Design review of a nanobody against a DinB-like protein

The target was a DinB-like domain-containing protein from the Bacteroidota/Chlorobiota group, and the sequence used may be a single domain of it. The site lay on two helical stretches and their neighboring loops, where a few hydrophobic side chains sat among many acidic ones. The binder was a 112-residue nanobody (VHH), numbered sequentially along its chain rather than by an antibody scheme. All structures here were computed, not measured, so every effect on binding should be read as a prediction.

Target sequence: MTKYQLIETFVKNHQILIDYIDQLEKEGYLYTQGGKWTAGQQLHHVGSTIVPFTKALVSKEYLVQKFGDLDRSTWSYQTVLDNYAKTSLKAPEQFLPPAEVSFEQKETIITSLHSDLKKISALLELYEEDELDLLVIPHPLLGKMNIREIFYLMGYHPIHHLKQIKTLLNNYEV

Starting nanobody: EVQLVESGGGLVQAGGSLRLSCVASGITLSGRWIAWYRQPPGNERDWVATIVGGKTYYADSVKGRFTVSRDNAKNTLYLQMNSLEPEDTATYYCWDFKEKIWGQGTLVTVSS

Co-folded model of the target and the binder:
Amino acid sequence: MTKYQLIETFVKNHQILIDYIDQLEKEGYLYTQGGKWTAGQQLHHVGSTIVPFTKALVSKEYLVQKFGDLDRSTWSYQTVLDNYAKTSLKAPEQFLPPAEVSFEQKETIITSLHSDLKKISALLELYEEDELDLLVIPHPLLGKMNIREIFYLMGYHPIHHLKQIKTLLNNYEV
Amino acid sequence: EVQLVESGGGLVQAGGSLRLSCVASGITLSGRWIAWYRQPPGNERDWVATIVGGKTYYADSVKGRFTVSRDNAKNTLYLQMNSLEPEDTATYYCWDFKEKIWGQGTLVTVSS
Repeated sequence: MTKYQLIETFVKNHQILIDYIDQLEKEGYLYTQGGKWTAGQQLHHVGSTIVPFTKALVSKEYLVQKFGDLDRSTWSYQTVLDNYAKTSLKAPEQFLPPAEVSFEQKETIITSLHSDLKKISALLELYEEDELDLLVIPHPLLGKMNIREIFYLMGYHPIHHLKQIKTLLNNYEV
Repeated sequence: EVQLVESGGGLVQAGGSLRLSCVASGITLSGRWIAWYRQPPGNERDWVATIVGGKTYYADSVKGRFTVSRDNAKNTLYLQMNSLEPEDTATYYCWDFKEKIWGQGTLVTVSS
């Protein structure tokens, strides 16, 4: 996938998650069973995971200095997803949503997420195509990854969480 | 077996220029992540610049004044330092990210 395709997929897939959650009635948005995250908690979590990568992408020089080389070739899209599926899939503590994410917060969280999607997309535009394979950012679950691999996963991540919401709400029959 | 040897350091007046060399043996520099670091007297090593795959990256403190280049035929990395300031006084090292080795360093002293 090219830089343009990565940005397009990333924005599109987050919008799919946003649209699904935005159309939920209050009961569906707050529904949980068996300790699963609510749709509101999922939305908050997804938004929070974008912030560290936005910060990291501000400076190419920082990435070069801090993280260095990737001692392997770029994984394919499918390899990234396969490796992600083999992790615990347990969110690190800093990305756990609050115990309650209210229905009244929904509009604010969506507005913030739209702003962050636009910001990180603009930052990625400043990277050259070959720099996507060259420059490295650590992922909390997968370790060191290059920017192309990070965006493979970031494009998939909202779809992964959307599936969890749909599975939960099948029990609710929204 | 893998060695990096820096040279070209010396005493220079503020505003002057020097060119440092880092000669590699046991590895081929082409396409590798190689960096310049410097250690000011009594301080930790600071990143200066990196070259990889034809891309160059610089610390803010040296942008516009320092230029990294590579001569693959001579297996040598260069650091061209222009408009030197007393704050550039340091021992300069080259570093290979893959082998994780330092050179021996070359001292640069910039007098006011």

In the starting model, the binder's W33 in CDR1 lay against target V64, G68, D69 and L134. From CDR2, T50 touched target V64, V52 touched L134, K55 reached E128, D130 and L134, and Y57 met K60, V64 and E131. In the framework, W47 rested on target E61, V64 and Q65, and K63 formed a salt bridge with E61. F97 in CDR3 contacted target G68. Each trial applied one or more swaps to the working design, meaning the best one up to that point, and was compared with it. Every swap named below was in the binder.

Trial 1. Y57F/F97M changed two aromatic residues. Y57 in CDR2 had packed against target K60 and V64 and hydrogen-bonded to E131, while F97 in CDR3 had rested on target G68. The predicted effect on affinity was detrimental, and the starting sequence remained the working design. The nanobody shifted, putting F57 against target T2 and Y4, and M97 against target I7 and V11. Binder K55 lost both its salt bridges, and W47 lost its contact with target E61. Phenylalanine lacks the hydroxyl that could hold E131, which may have loosened the original pose, but either swap could have been responsible.

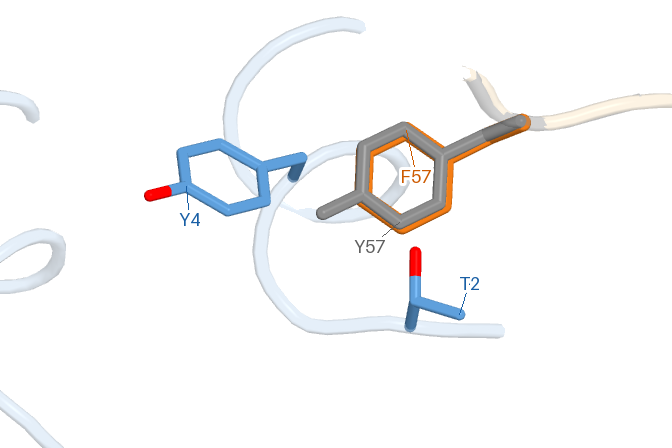
Y57F near target T2 and Y4, with the old binder laid onto the new pose, the old side chain in gray, the new one in orange and target residues in blue. Throughout, dashed lines are the polar contacts of just the one model drawn; only those that persist from model to model count as bonds in the text.

Trial 2. V52T replaced a CDR2 valine that had packed against target L134. Its modeled effect on binding was strongly unfavorable, and the swap was dropped. The variant could not be placed on the target with confidence. Threonine has nearly the shape of valine but carries a hydroxyl in place of one methyl, so the likely cost was putting a short polar group against a leucine that needed a nonpolar partner.

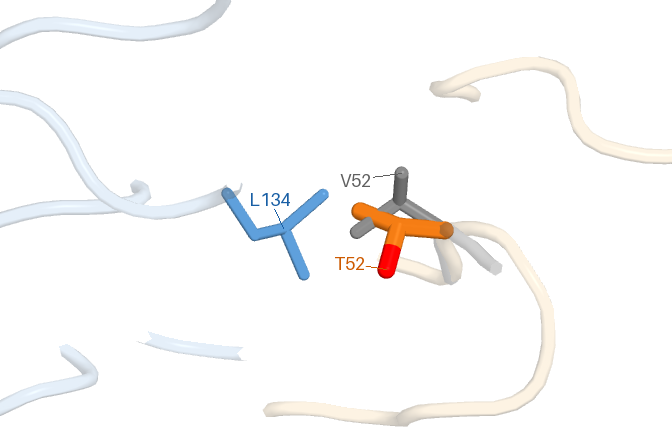
V52T beside target L134, with the variant laid onto the earlier design's pose.

Trial 3. V52T/K55I paired the same threonine with a second CDR2 swap. V52 had touched target L134, as had K55, which also formed salt bridges with target E128 and D130. The effect on predicted binding was severely detrimental, and neither swap was kept. Again no reliable pose emerged. Isoleucine cannot pair with the two carboxylates, but V52T alone had already caused a loss of this size, so the trial did not establish what K55I cost.

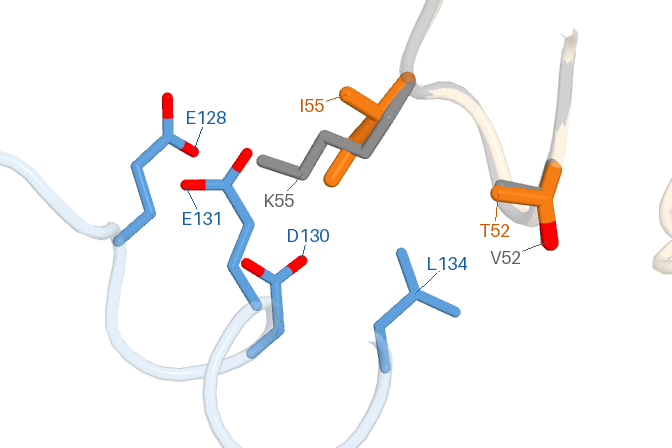
V52T/K55I with target E128, D130, E131 and L134, the variant laid onto the earlier design's pose.

Trial 4. E99R reversed the charge of a CDR3 residue that had made no consistent contact with the target. From the model, it would seem that E99R left affinity about where it was, and the working design kept its glutamate. The arginine found no steady partner either. Extra positive charge might have suited so acidic a site, but this position was apparently too far away to use it.

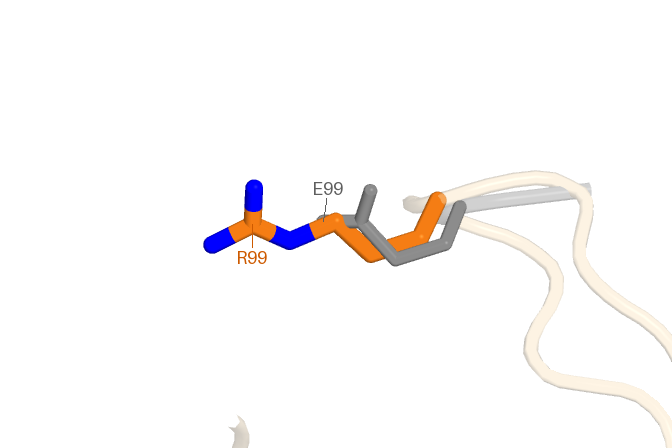
E99R, with no target residue close enough to be drawn.

Trial 5. Y57N put a small amide in place of the CDR2 tyrosine that had lain against target K60 and V64 and bonded to E131. Introduced into the working design, it produced a large predicted loss in binding and was discarded. The model gave no dependable placement for the variant. Asparagine can donate a hydrogen bond, but it probably lacked both the reach to get to E131 and the flat surface to cover K60 and V64. As a lone swap, it showed that the design relied heavily on position 57.

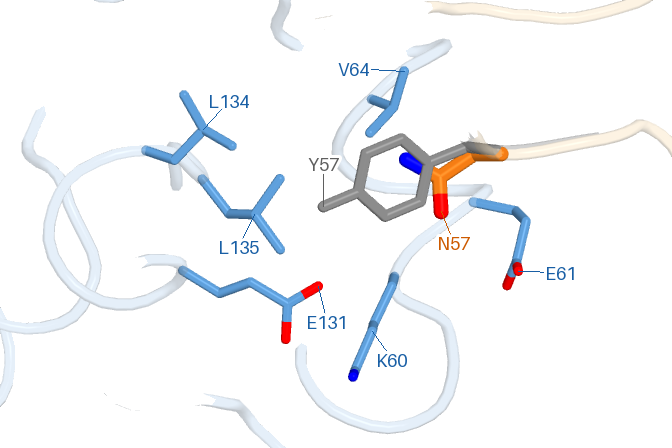
Y57N with target K60, E61, V64, E131, L134 and L135, the variant laid onto the earlier design's pose.

Trial 6. K55R exchanged one basic residue for another in CDR2, where the lysine had formed salt bridges with target E128 and D130 and touched L134. The variant's computed affinity for the target was roughly maintained, and lysine stayed. R55 kept the salt bridge to D130 and packed against E128 and E131, without the E128 ion pair or the L134 contact. This acidic patch appeared to accept either long, positive side chain, with no clear advantage to the broader guanidinium group.

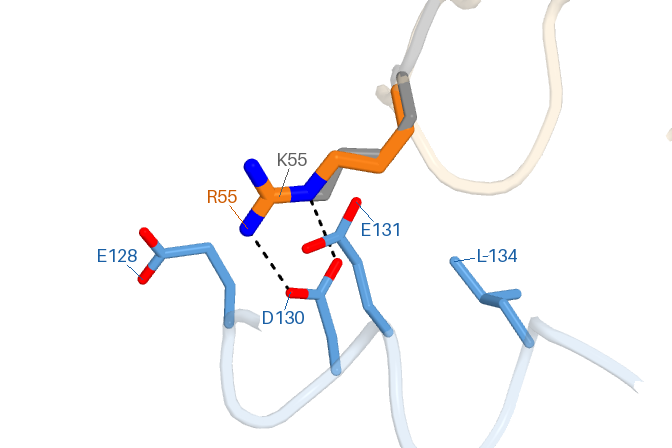
K55R with target E128, D130, E131 and L134.

Trial 7. I34M/F97N combined a swap in CDR1, where I34 had no regular target contact, with one in CDR3, where F97 had packed on target G68. The expected effect on affinity was beneficial, and the pair entered the working design. M34 made no steady contact, and N97 only grazed target D69. Binder V52 and K55 both lost their packing against target L134, so the contacts did not explain the gain. An amide may have suited the neighborhood of D69 better than a phenyl ring, or methionine may have adjusted the nanobody's core, but neither swap was tested alone.

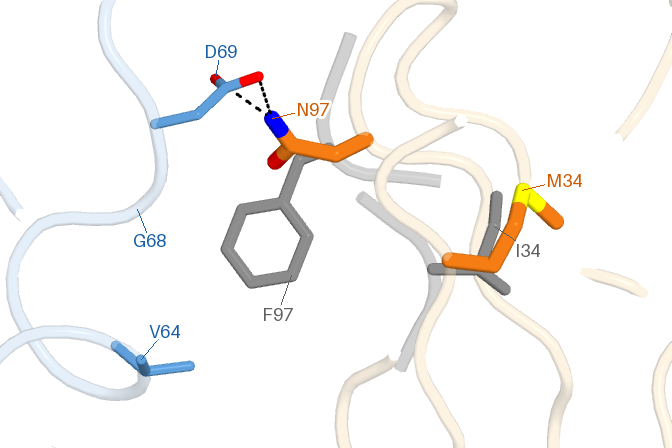
I34M/F97N with target V64, G68 and D69.

Trial 8. T50Q/V52Q placed two glutamines in CDR2. T50 had packed against target V64, and V52 by then only brushed target L134. The pair's predicted effect on binding was highly unfavorable, and it was not carried forward. No well-defined complex was obtained. Both swaps brought flexible polar groups up to hydrophobic target residues, a plausible mismatch that echoed V52T, although the damage could not be divided between the two positions.

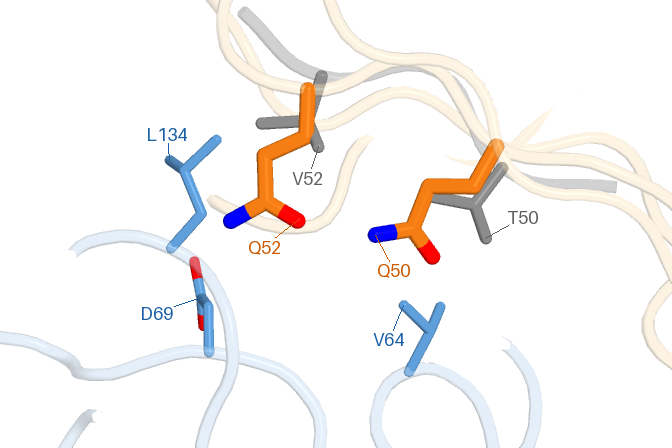
T50Q/V52Q with target V64, D69 and L134.

Trial 9. T50W/Y57V enlarged one CDR2 residue and shrank another. T50 had touched target V64, and Y57 had contacted target K60, V64 and E131. The effect on modeled binding was sharply detrimental, leaving the working design unchanged. The variant settled into no trustworthy pose. Tryptophan may have crowded a space that fitted threonine, while valine offered neither the ring nor the hydroxyl of tyrosine. Given the result for Y57N, losing the tyrosine could have been enough by itself.

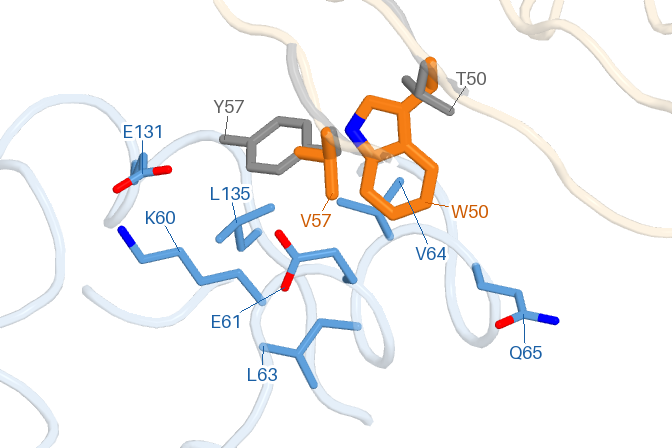
T50W/Y57V with target K60, E61, L63, V64, Q65, E131 and L135, the variant laid onto the earlier design's pose.

Trial 10. Y57H/N97E altered the CDR2 tyrosine that spanned target K60, V64 and E131, along with the CDR3 asparagine that lightly touched target D69. It would seem that the pair left predicted affinity far lower, and both swaps were set aside. The binding position was again uncertain. Histidine keeps a ring but is shorter and more polar than tyrosine, and glutamate would have brought a negative charge close to D69. Either could account for the loss.

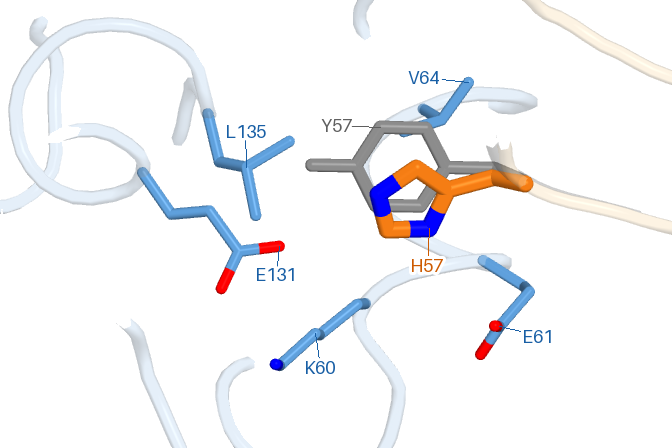
Y57H with target K60, E61, V64, E131 and L135, the variant laid onto the earlier design's pose.

Trial 11. Y58F removed the hydroxyl from a CDR2 tyrosine that had made only marginal contact with target E61. In the working design, it produced essentially no net change in computed binding and was not adopted. F58 skimmed E61 just as the tyrosine had. Although next in sequence to Y57, this residue sat at the fringe of the interface, where its hydroxyl seemed to contribute little.

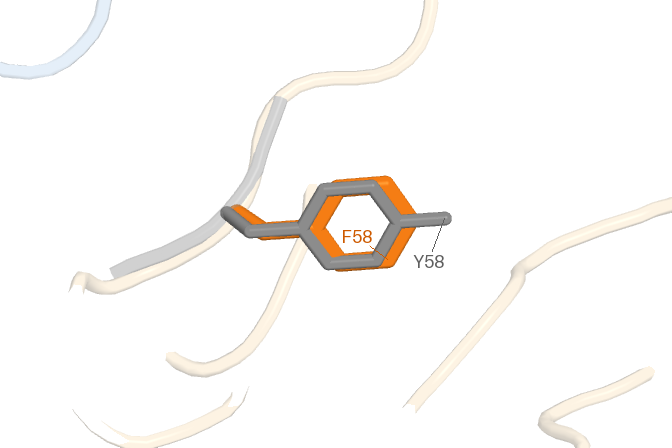
Y58F, with no target residue near enough to be drawn.

Trial 12. Y57F/N97G removed the hydroxyl from the CDR2 residue that had packed on target K60 and V64 and bonded to E131, and removed the CDR3 side chain that had grazed target D69. The variant's predicted affinity for the target decreased, so the working design stood. F57 lay against target V64, L134 and L135, and G97 had no lasting contact. Binder K55 gained a salt bridge with target E131 and returned to L134, but these additions did not offset the loss. The missing tyrosine hydrogen bond and the flexibility of glycine were both possible causes. Both F57 variants lost less than those with asparagine, valine or histidine there, suggesting that the large ring did part of the job.

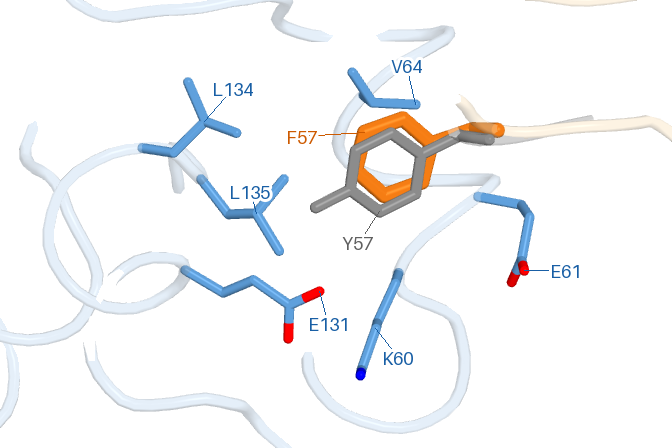
Y57F with target K60, E61, V64, E131, L134 and L135.

Trial 13. Y57R put a long, positive side chain at the CDR2 position where tyrosine had covered target K60 and V64 and bonded to E131. The predicted effect on affinity was very detrimental, and tyrosine was retained. No convincing pose was found. Arginine could in principle have paired with target E61 or E131, but it would also have sat near the positive K60 and lacked a rigid ring to lay over V64. Charge was evidently no substitute for the shape of tyrosine.

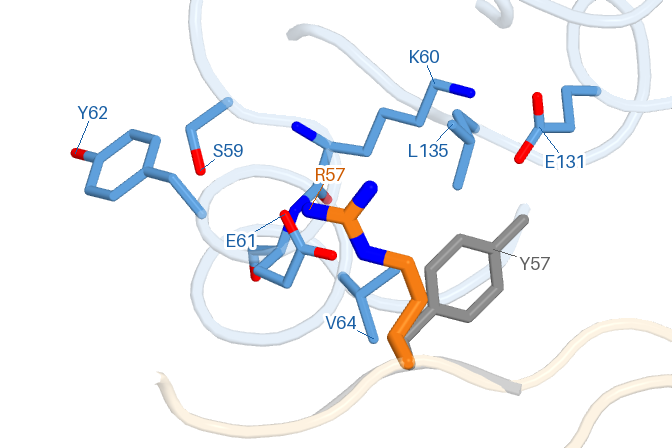
Y57R with target S59, K60, E61, Y62, V64, E131 and L135, the variant laid onto the earlier design's pose.

Trial 14. V52Y introduced a large aromatic residue into CDR2, where valine had been only just in contact with target L134. Its computed effect on binding was favorable, and it joined M34 and N97 in the working design. Y52 packed against target D69 and L134 and hydrogen-bonded to the backbone of both L70 and L134, while binder W47 gave up its contact with target V64. The tyrosine probably filled a gap between the loop and the helix that valine could not span. It was also consistent with the threonine and glutamine results, since this polar group came on a nonpolar ring that could still cover the leucine.

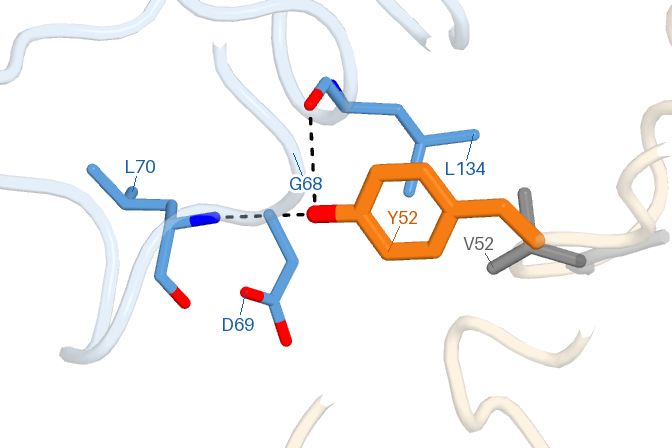
V52Y with target G68, D69, L70 and L134.

Trial 15. W33L/N97S reduced the size of two side chains. W33 in CDR1 had packed against target V64, G68 and D69, and N97 in CDR3 had formed a hydrogen bond to D69 in the updated working design. The effect on predicted binding was detrimental, and neither swap was taken up. L33 still met G68 and D69 but no longer reached V64, whereas S97 preserved the bond to D69. That pattern pointed to the loss of tryptophan's broad surface as the likelier cause, though no single swap confirmed it.

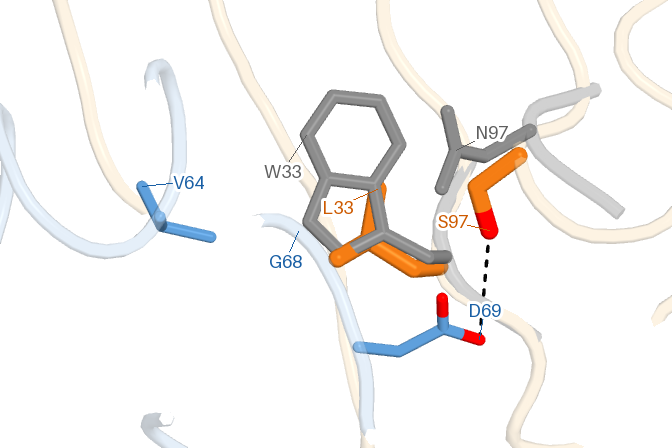
W33L/N97S with target V64, G68 and D69.

Trial 16. Y52N replaced the CDR2 tyrosine that had packed on target D69 and L134 and bonded to the backbone of L70 and L134. It would seem that Y52N left modeled affinity much lower, and the tyrosine stayed. The nanobody took a different pose, in which N52 had no stable target contact. Asparagine was presumably too short to reach the backbone partners and too polar to pack against L134, in line with the other non-aromatic polar residues tried there.

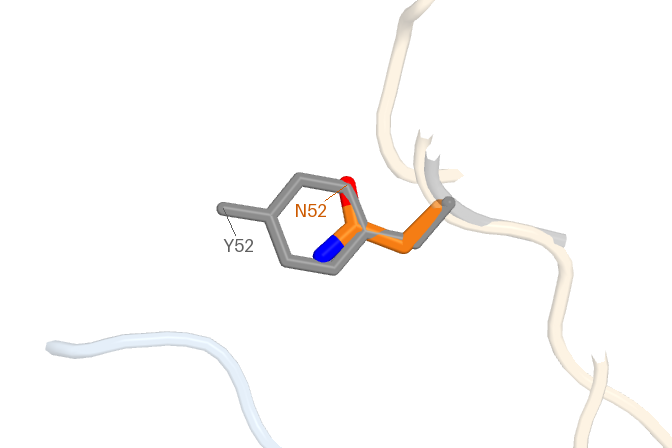
Y52N, with the old binder laid onto the new pose and no target residue close enough to be drawn.

The best design overall came from trial 14 and carried I34M/V52Y/F97N relative to the start. It was predicted to bind far better than the starting nanobody, with moderate confidence in the modeled interface.

Final nanobody: EVQLVESGGGLVQAGGSLRLSCVASGITLSGRWMAWYRQPPGNERDWVATIYGGKTYYADSVKGRFTVSRDNAKNTLYLQMNSLEPEDTATYYCWDNKEKIWGQGTLVTVSS

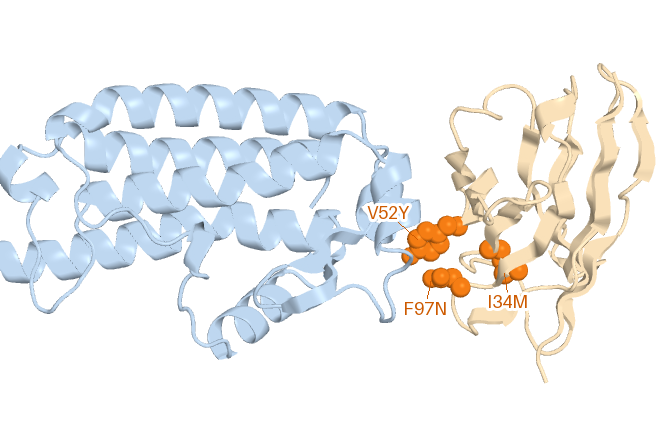
The whole final complex, with the target in pale blue, the binder in pale orange and the side chains that differ from the start as orange spheres.

For this target, the predictions favored two CDR2 tyrosines, each combining ring packing with hydrogen bonding. Binder Y57 covered target K60 and V64 and bonded to E131, and every variant that replaced it fared worse. Binder Y52 bridged target D69 and L134 and bonded to the backbone of L70 and L134, the only gain traced to a single swap. Around them, the models supported a long basic residue at binder position 55 for the patch around target E128 and D130, with lysine and arginine about equal. Less firmly, because they were changed only in combination, they supported a broad aromatic at 33, a compact threonine at 50 against target V64, and a small neutral hydrogen-bond donor at 97 beside target D69. M34 was retained without a demonstrated role. Framework W47 and K63, never varied, held target E61, with W47 also resting on Q65.

The predictions argued most strongly against small polar residues at binder position 52 and against losing the ring at 57, even for a positive charge. Larger residues at 50 and an acid at 97 appeared only in pairs with large predicted losses, and so remained suspect. The swaps tried at 58 and 99, which had little or no contact with the target, offered no expected gain.